Shaping a minibinder against a thioredoxin domain

A surface rich in proline, glycine and alanine offers a binder few long side chains to grip, leaving it to work with low nonpolar relief, exposed backbone and the occasional aromatic or charged group. That was the problem at this site on a thioredoxin domain-containing protein from Hypocreales.

The target sequence: MSVVDITSKAQFDKLVEDNPYVALQAHASWCGPCKAISPFFVKHADALTKPNAVAFARFDTDDVPDLAFELGVRSIPAFYFFEKGDKSGSLQGANPPALKKSVEELAAKATDAPAAGADAPADKAEDAPLKTDENF

The starting minibinder, 80 residues long: SDEDIELIVDQMRILVRGGQQTKRELKLDPGDKKLIRERAALEIELNILLRELKRRAKHKPQYDKDTRDLQQAIHDIFNN

Here is the predicted structure of the unmutated complex.
């Protein structure tokens, strides 16, 4: 599947090193809302994953507590977005329109012009931050 | 948008089915710690989504029935 199951903080650090754009789900096996939103997350991962550019991952907060602590996970499901190694945003809860918008905006940055920073017809992103949307 | 509202409604219906099932399972095993945690998580998320649904659908009466039905279902699962 396109979603990488993270079992250690070191594994996640390498994923972020290898992929400039990463979407990460925090979940747990007991979490009903996580189970409900996970197929939606997987569907977007199947559509938007690009090797060495856009990666989708998930981790169980009970299994990887050091990563959960570093991210400040208070409740689950939660989603965290990374751009060029830095956390650029987060979402709390199982909100499908907000998740859809966030992952689409993240992935769109990876499909910028073939020569990033050049005058490509449809591409504008270079080091632009992830834009905030009113649906968050 | 109407698409966004439909996504929320669909998600809430999935969560309602999960809440109904968890309620049934807890009747058979009331001390199951995982079911207790799952029920608590479902209640929190459904109430958050209900608030979001009400906010987005405030001036869209075509969603009034969905909103009332989902609110009633949440009440029946967690207060009955």
């Amino acid at each position: 599947m396109s979603v990488v199951d993270i079992t250690s903080k070191a594994q996640f650090d390498k994923l972020v090193e290898d992929n400039p754009y990463v979407a990460l789900q925090a979940h747990a096996s007991w979490c009903g809302p996580c189970k409900a939103i996970s197929p939606f997350f997987v569907k977007h991962a199947d559509a938007l994953t690009k090797p060495n550019a856009v990666a989708f991952a998930r981790f169980d907060t009970d299994d990887v507590p050091d990563l959960a602590f570093e991210l400040g996970v208070r409740s689950i499901p939660a989603f965290y977005f990374f751009e060029k190694g830095d956390k650029s945003g987060s979402l709390q809860g199982a909100n499908p329109p907000a998740l859809k918008k966030s992952v689409e905006e993240l992935a769109a940055k990876a499909t910028d012009a073939p020569a990033a920073g050049a005058d490509a017809p449809a591409d504008k992103a270079e080091d632009a931050p992830l834009k905030t949307d009113e649906n968050f | 948008s109407d698409e966004d509202i439909e996504l929320i409604v669909d998600q809430m219906r999935i969560l309602v089915r999960g809440g109904q099932q968890t309620k049934r399972e807890l009747k058979l095993d009331p001390g199951d710690k995982k079911l207790i945690r799952e029920r608590a998580a479902l209640e929190i998320e459904l109430n958050i989504l209900l608030r979001e649904l009400k906010r987005r659908a405030k001036h869209k009466p075509q969603y009034d029935k969905d909103t009332r039905d989902l609110q009633q279902a949440i009440h029946d699962i967690f207060n009955n």

All structures and mutation effects described here were computed, not measured. Each step was made from, and compared with, the best design so far, called the reference. Mutations always refer to the binder, which met the target through helices 1 and 2.

1. With A41I, the binder was expected to bind far less tightly. Ala41, on helix 2, had rested against target Pro33, and the variant could not be placed reliably on the target. The spot probably had room for a methyl group but not for a larger, branched side chain.

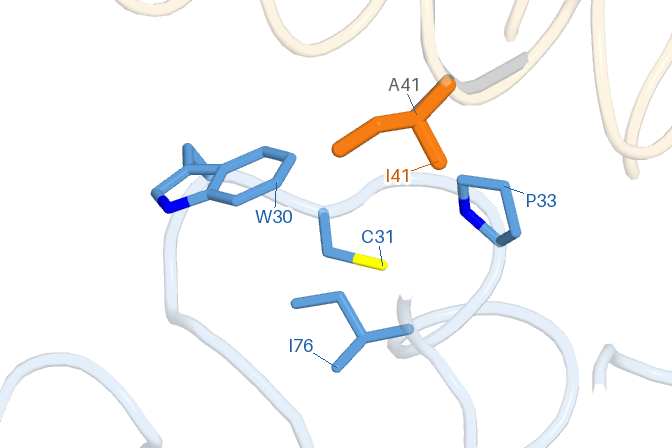
A41I laid onto the earlier pose near target Trp30, Cys31, Pro33 and Ile76, with the old side chain gray, the new one orange and target residues blue. Throughout, dashed lines are the polar contacts of just the one model drawn; the text goes by what most predictions agree on, which may be fewer bonds.

2. My read on I14V+L15P was a probable large loss in predicted affinity. On helix 1, Ile14 had touched target Ala36, and Leu15 had covered target Pro33 and Ala36. No dependable binding pose emerged. Proline lacks the amide hydrogen that a helix needs, making it the likelier cause, though this pair could not settle that.

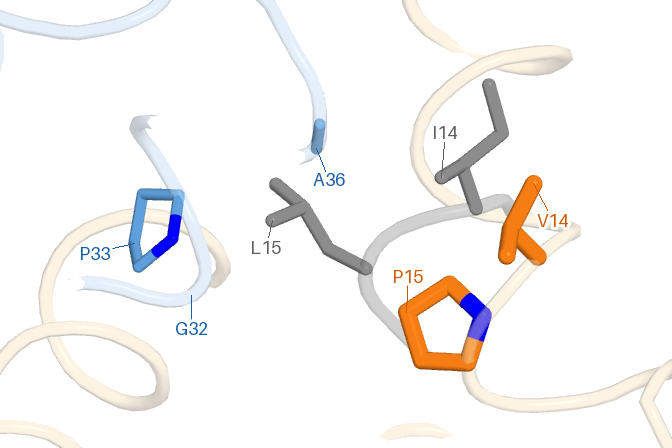
I14V+L15P laid onto the earlier pose, beside target Gly32, Pro33 and Ala36.

3. Against L15P alone, the reference was predicted to be by far the better binder. Again the pose was uncertain, so the proline was enough without I14V. It probably distorted helix 1 while also removing the leucine's cover of target Pro33 and Ala36.

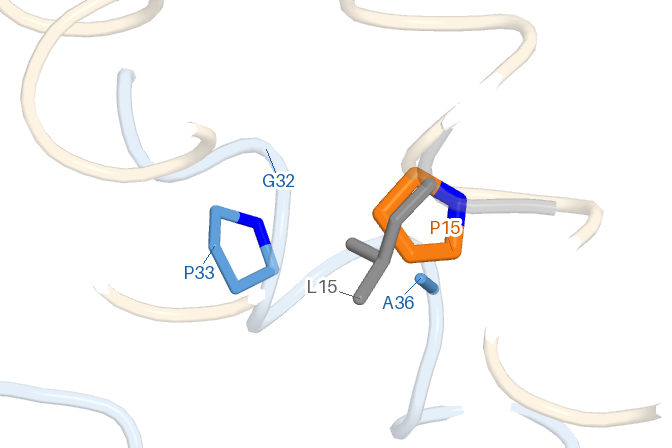
L15P laid onto the earlier pose, beside target Gly32, Pro33 and Ala36.

4. With Q11F+K34D, the binder was expected to bind far more tightly. Gln11, on helix 1, had met target Ala36 and Pro96; phenylalanine kept these and also reached target Ile37, Phe40 and Ala94. On helix 2, Asp34 lay against target Trp30 as the lysine had, while Glu45 stopped packing against target Ala94. An aromatic ring filling a nonpolar patch was the likeliest explanation, although neither mutation was tested alone. Both were carried forward in the new reference.

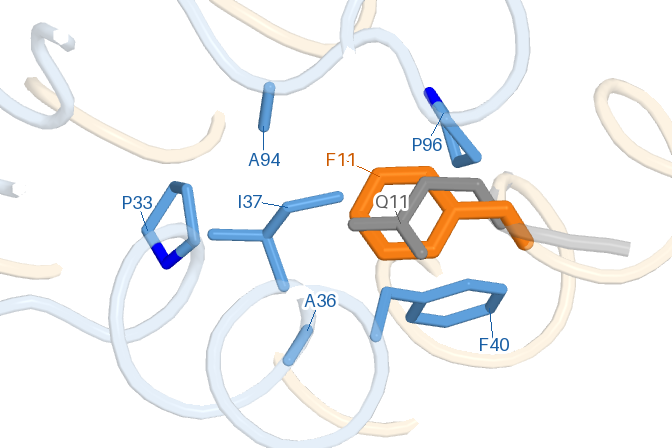
Q11F among target Pro33, Ala36, Ile37, Phe40, Ala94 and Pro96.

5. I read L15F as a probable large loss in modelled affinity. In this reference, Leu15 touched only target Pro33, whereas phenylalanine also reached target Ala36 and Ala94. Binder Glu45 regained its packing against that Ala94, but binder Phe11 lost its own. The neighbouring rings may have competed for space, a reminder that extra contacts need not mean a better fit.

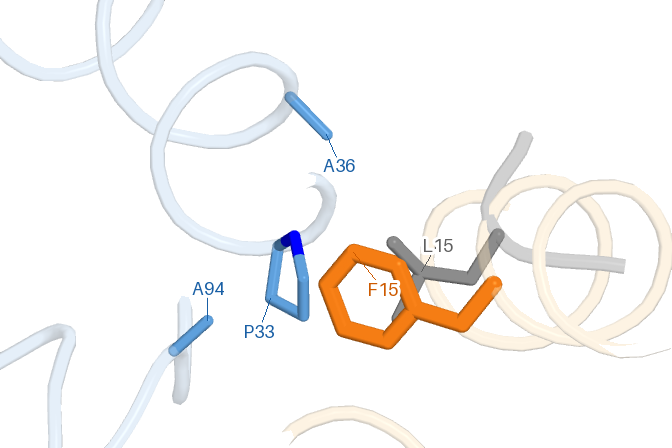
L15F with target Pro33, Ala36 and Ala94.

6. Set against D4L+R37V, the reference remained much the better predicted binder. Asp4, early in helix 1, had leaned on target Pro97, while Arg37 on helix 2 had lain against target Trp30 and formed a salt bridge with target Asp62. The variant had no trustworthy pose. Valine has neither the reach nor the charge of arginine, which suggested a cause without isolating it.

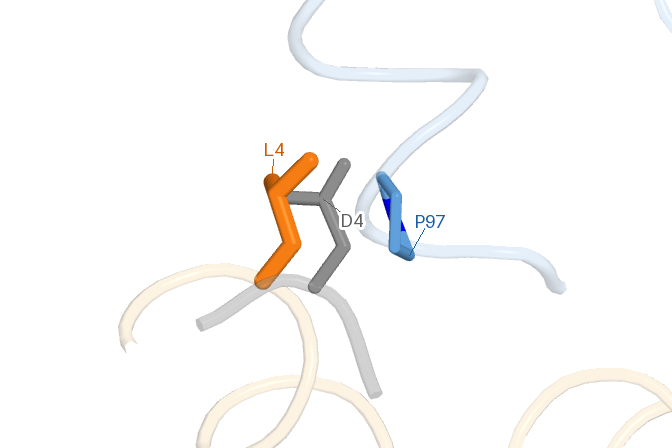
D4L beside target Pro97.

7. With D4Y+E45M, binding was expected to be far weaker. Binder Tyr4 stayed on target Pro97. Binder Glu45 had hydrogen-bonded to the backbone of target Ala94; methionine touched target Pro77, Gly93 and Ala94 but made no such bond. The pose shifted, taking binder Leu7 off target Phe40 and Pro96 and bringing binder Leu49 onto target Asn95. A lost polar anchor was a plausible cause, though the tyrosine may have contributed.

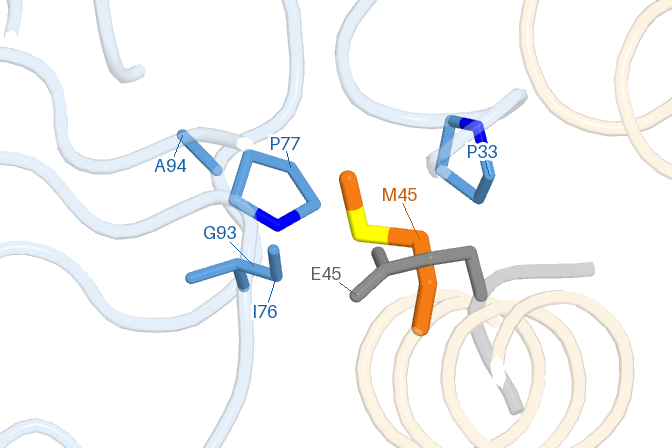
E45M with target Pro33, Ile76, Pro77, Gly93 and Ala94.

8. My read on L42Y was a probable gain in predicted affinity. Leu42, on helix 2, had touched target Pro33, and tyrosine extended over target Gly32 as well. Glycine leaves its backbone exposed, which may suit a flat ring. Elsewhere, binder Glu38 gained a hydrogen bond to that glycine's backbone, binder Glu45 reached target Pro77, and binder Leu49 met target Asn95. This variant became the reference.

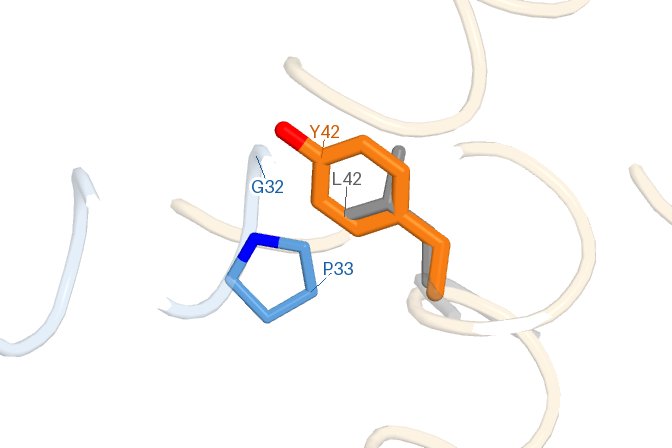
L42Y beside target Gly32 and Pro33.

9. Compared with E38Y, the reference was predicted to be the far stronger binder. On helix 2, Tyr38 gave up the glutamate's bond to target Gly32, instead touching target Trp30 and hydrogen-bonding to target Lys35 and the backbone of target Ser29. Meanwhile binder Asp34 left target Trp30, binder Arg37 lost its salt bridge, and binder Glu45 left target Pro77. The bulky ring seemed to make its contacts at its neighbours' expense.

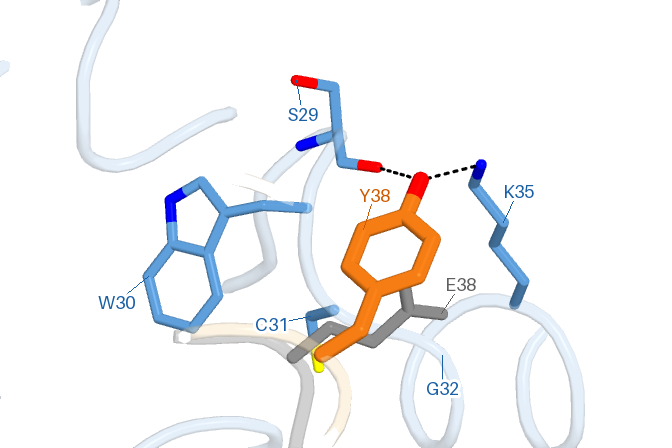
E38Y with target Ser29, Trp30, Cys31, Gly32 and Lys35.

10. With Y42L+E45W, the binder was expected to bind far less tightly, and no reliable pose was found. Restoring Leu42 made this simply the step 4 design plus Trp45, which pointed to the tryptophan. It was probably too large for the space by target Pro33, Pro77 and Gly93, and could not replace glutamate as a hydrogen-bond acceptor for target Ala94.

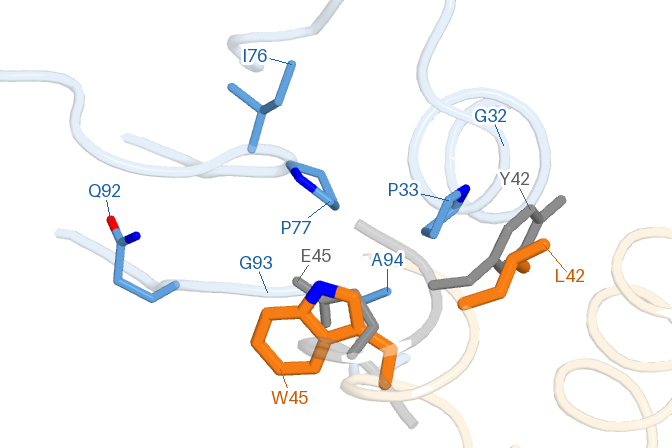
Y42L+E45W with target Gly32, Pro33, Pro77, Gly93 and Ala94.

11. I read R37H as a probable loss in computed affinity. Histidine still lay against target Trp30, but the salt bridge to target Asp62 was gone. Since histidine is shorter and mostly uncharged, this single mutation suggested that the arginine's ion pair mattered beyond its packing.

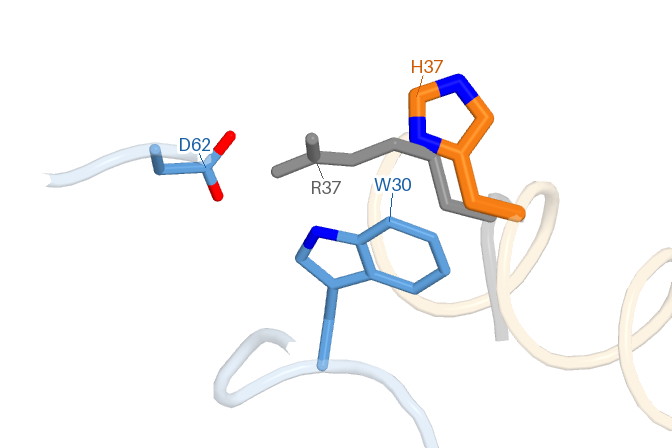
R37H with target Trp30 and Asp62.

12. Beside E38K+Y42I, the reference was again predicted to bind much better. Binder Lys38 touched target Gly32 without the backbone hydrogen bond, and binder Ile42 still met target Gly32 and Pro33. On helix 1, Ile14 gained target Ala36 and Phe40 while Leu7 lost target Phe40 and Pro96. Binder Arg37 also lost its salt bridge, perhaps disturbed by the new positive charge next door, but the two mutations could not be disentangled.

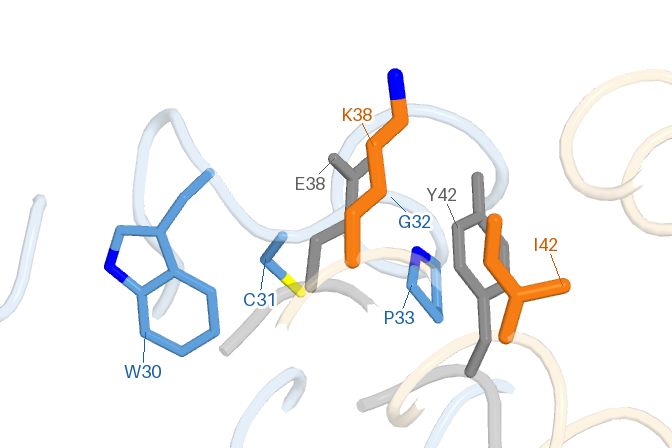
E38K+Y42I with target Trp30, Cys31, Gly32 and Pro33.

13. With L49A, the binder was expected to bind less tightly. Leu49, further along helix 2, had rested on target Asn95, whereas alanine made no consistent contact. A methyl group was presumably too short to span the gap.

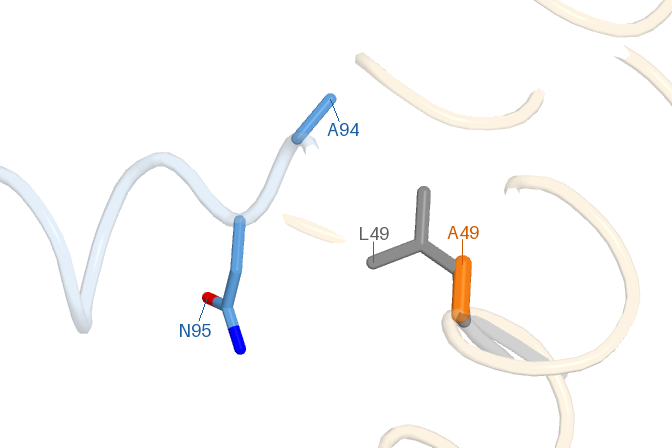
L49A near target Ala94 and Asn95.

14. My read on E38N+E52T was a probable gain in modelled affinity. Binder Asn38 kept the backbone hydrogen bond to target Gly32, added one to the backbone of target Trp30, and packed against that tryptophan. A short amide can both donate and accept hydrogen bonds, which may suit this loop. Binder position 52 only grazed target Asn95 before and after, so E38N was the likelier contributor, though unproven alone. Both mutations entered the reference.

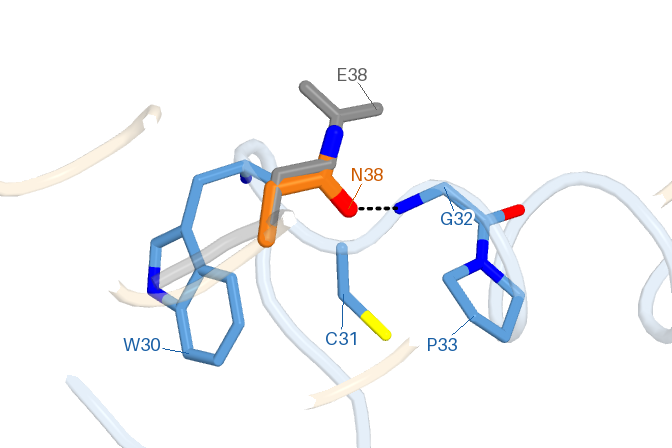
E38N with target Trp30, Cys31, Gly32 and Pro33.

15. With R55K+R56E in place, the reference was roughly matched as a predicted binder. Late in helix 2, Arg55 had hydrogen-bonded to the backbone of target Asp133, and Arg56 had touched target Phe136. Neither replacement held a lasting contact, suggesting that these interactions with the target's tail were worth little. The reference was kept.

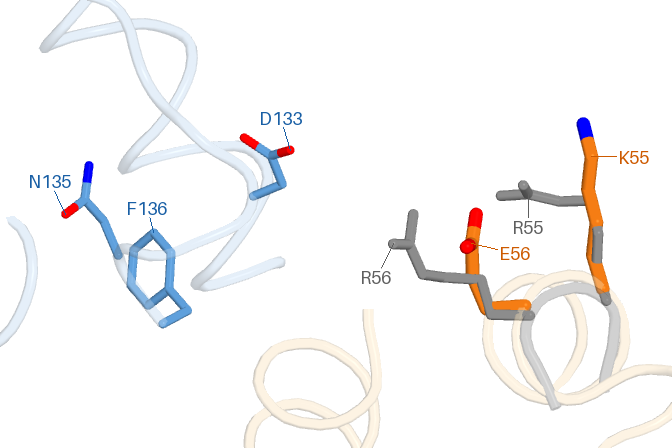
R55K+R56E near target Asp133, Asn135 and Phe136.

16. With D4I+R56D, the binder was expected to bind about as tightly. Binder Ile4 sat on target Pro97 as aspartate had, and binder Asp56 lost touch with target Phe136. Unless opposing effects cancelled, both positions tolerated the change, which cast more suspicion on the mutations at binder positions 37 and 45 in steps 6 and 7. Neither mutation was retained.

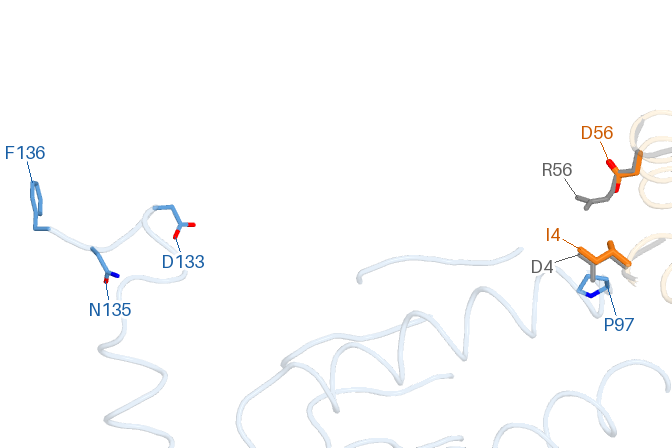
D4I+R56D with target Pro97, Asp133, Asn135 and Phe136.

17. I read E45R+R56A as a probable loss in predicted affinity. Binder Arg45 hydrogen-bonded to the backbones of target Gln92 and Gly93 instead of Ala94, and left target Pro77. The pose moved, and binder Phe11 lost target Ala94. Binder Ala56 no longer reached target Phe136, but losing that contact had seemed harmless before, so the longer, oppositely charged Arg45 was the likelier cause.

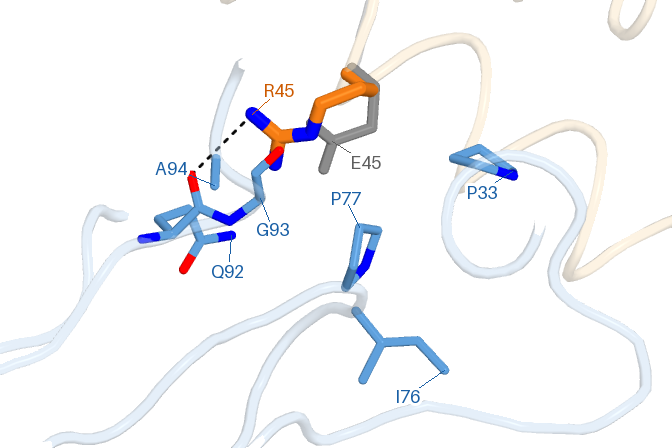
E45R with target Pro33, Pro77, Gln92, Gly93 and Ala94.

The best design overall came from step 14. It carried Q11F+K34D+E38N+L42Y+E52T, had a confidently modelled interface, and was predicted to bind far better than the start.

Its sequence: SDEDIELIVDFMRILVRGGQQTKRELKLDPGDKDLIRNRAAYEIELNILLRTLKRRAKHKPQYDKDTRDLQQAIHDIFNN

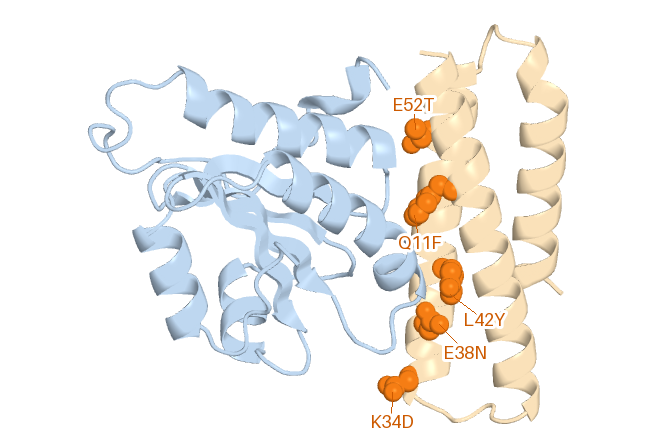
The final complex, with the target pale blue, the binder pale orange and side chains that differ from the start as orange spheres.

On binder helix 1, the predictions favored an aromatic ring at position 11, seated among target Ala36, Ile37, Phe40, Ala94 and Pro96, with leucine at position 15 against target Pro33. On helix 2, they favored a small Ala41 and a flat Tyr42 against that same proline, and Leu49 long enough to reach target Asn95. The preferred polar residues each had a specific partner: binder Arg37 paired with target Asp62, binder Asn38 with the backbones of target Trp30 and Gly32, and binder Glu45 with the backbone of target Ala94. The case for binder Phe11 and Asn38 rested on paired mutations, as did the apparent tolerance at binder positions 4, 55 and 56.

The predictions disfavored proline within helix 1, extra bulk at binder positions 15, 38 and 41, and changes that gave up the salt bridge or the glutamate's backbone bond, even when new contacts appeared in exchange.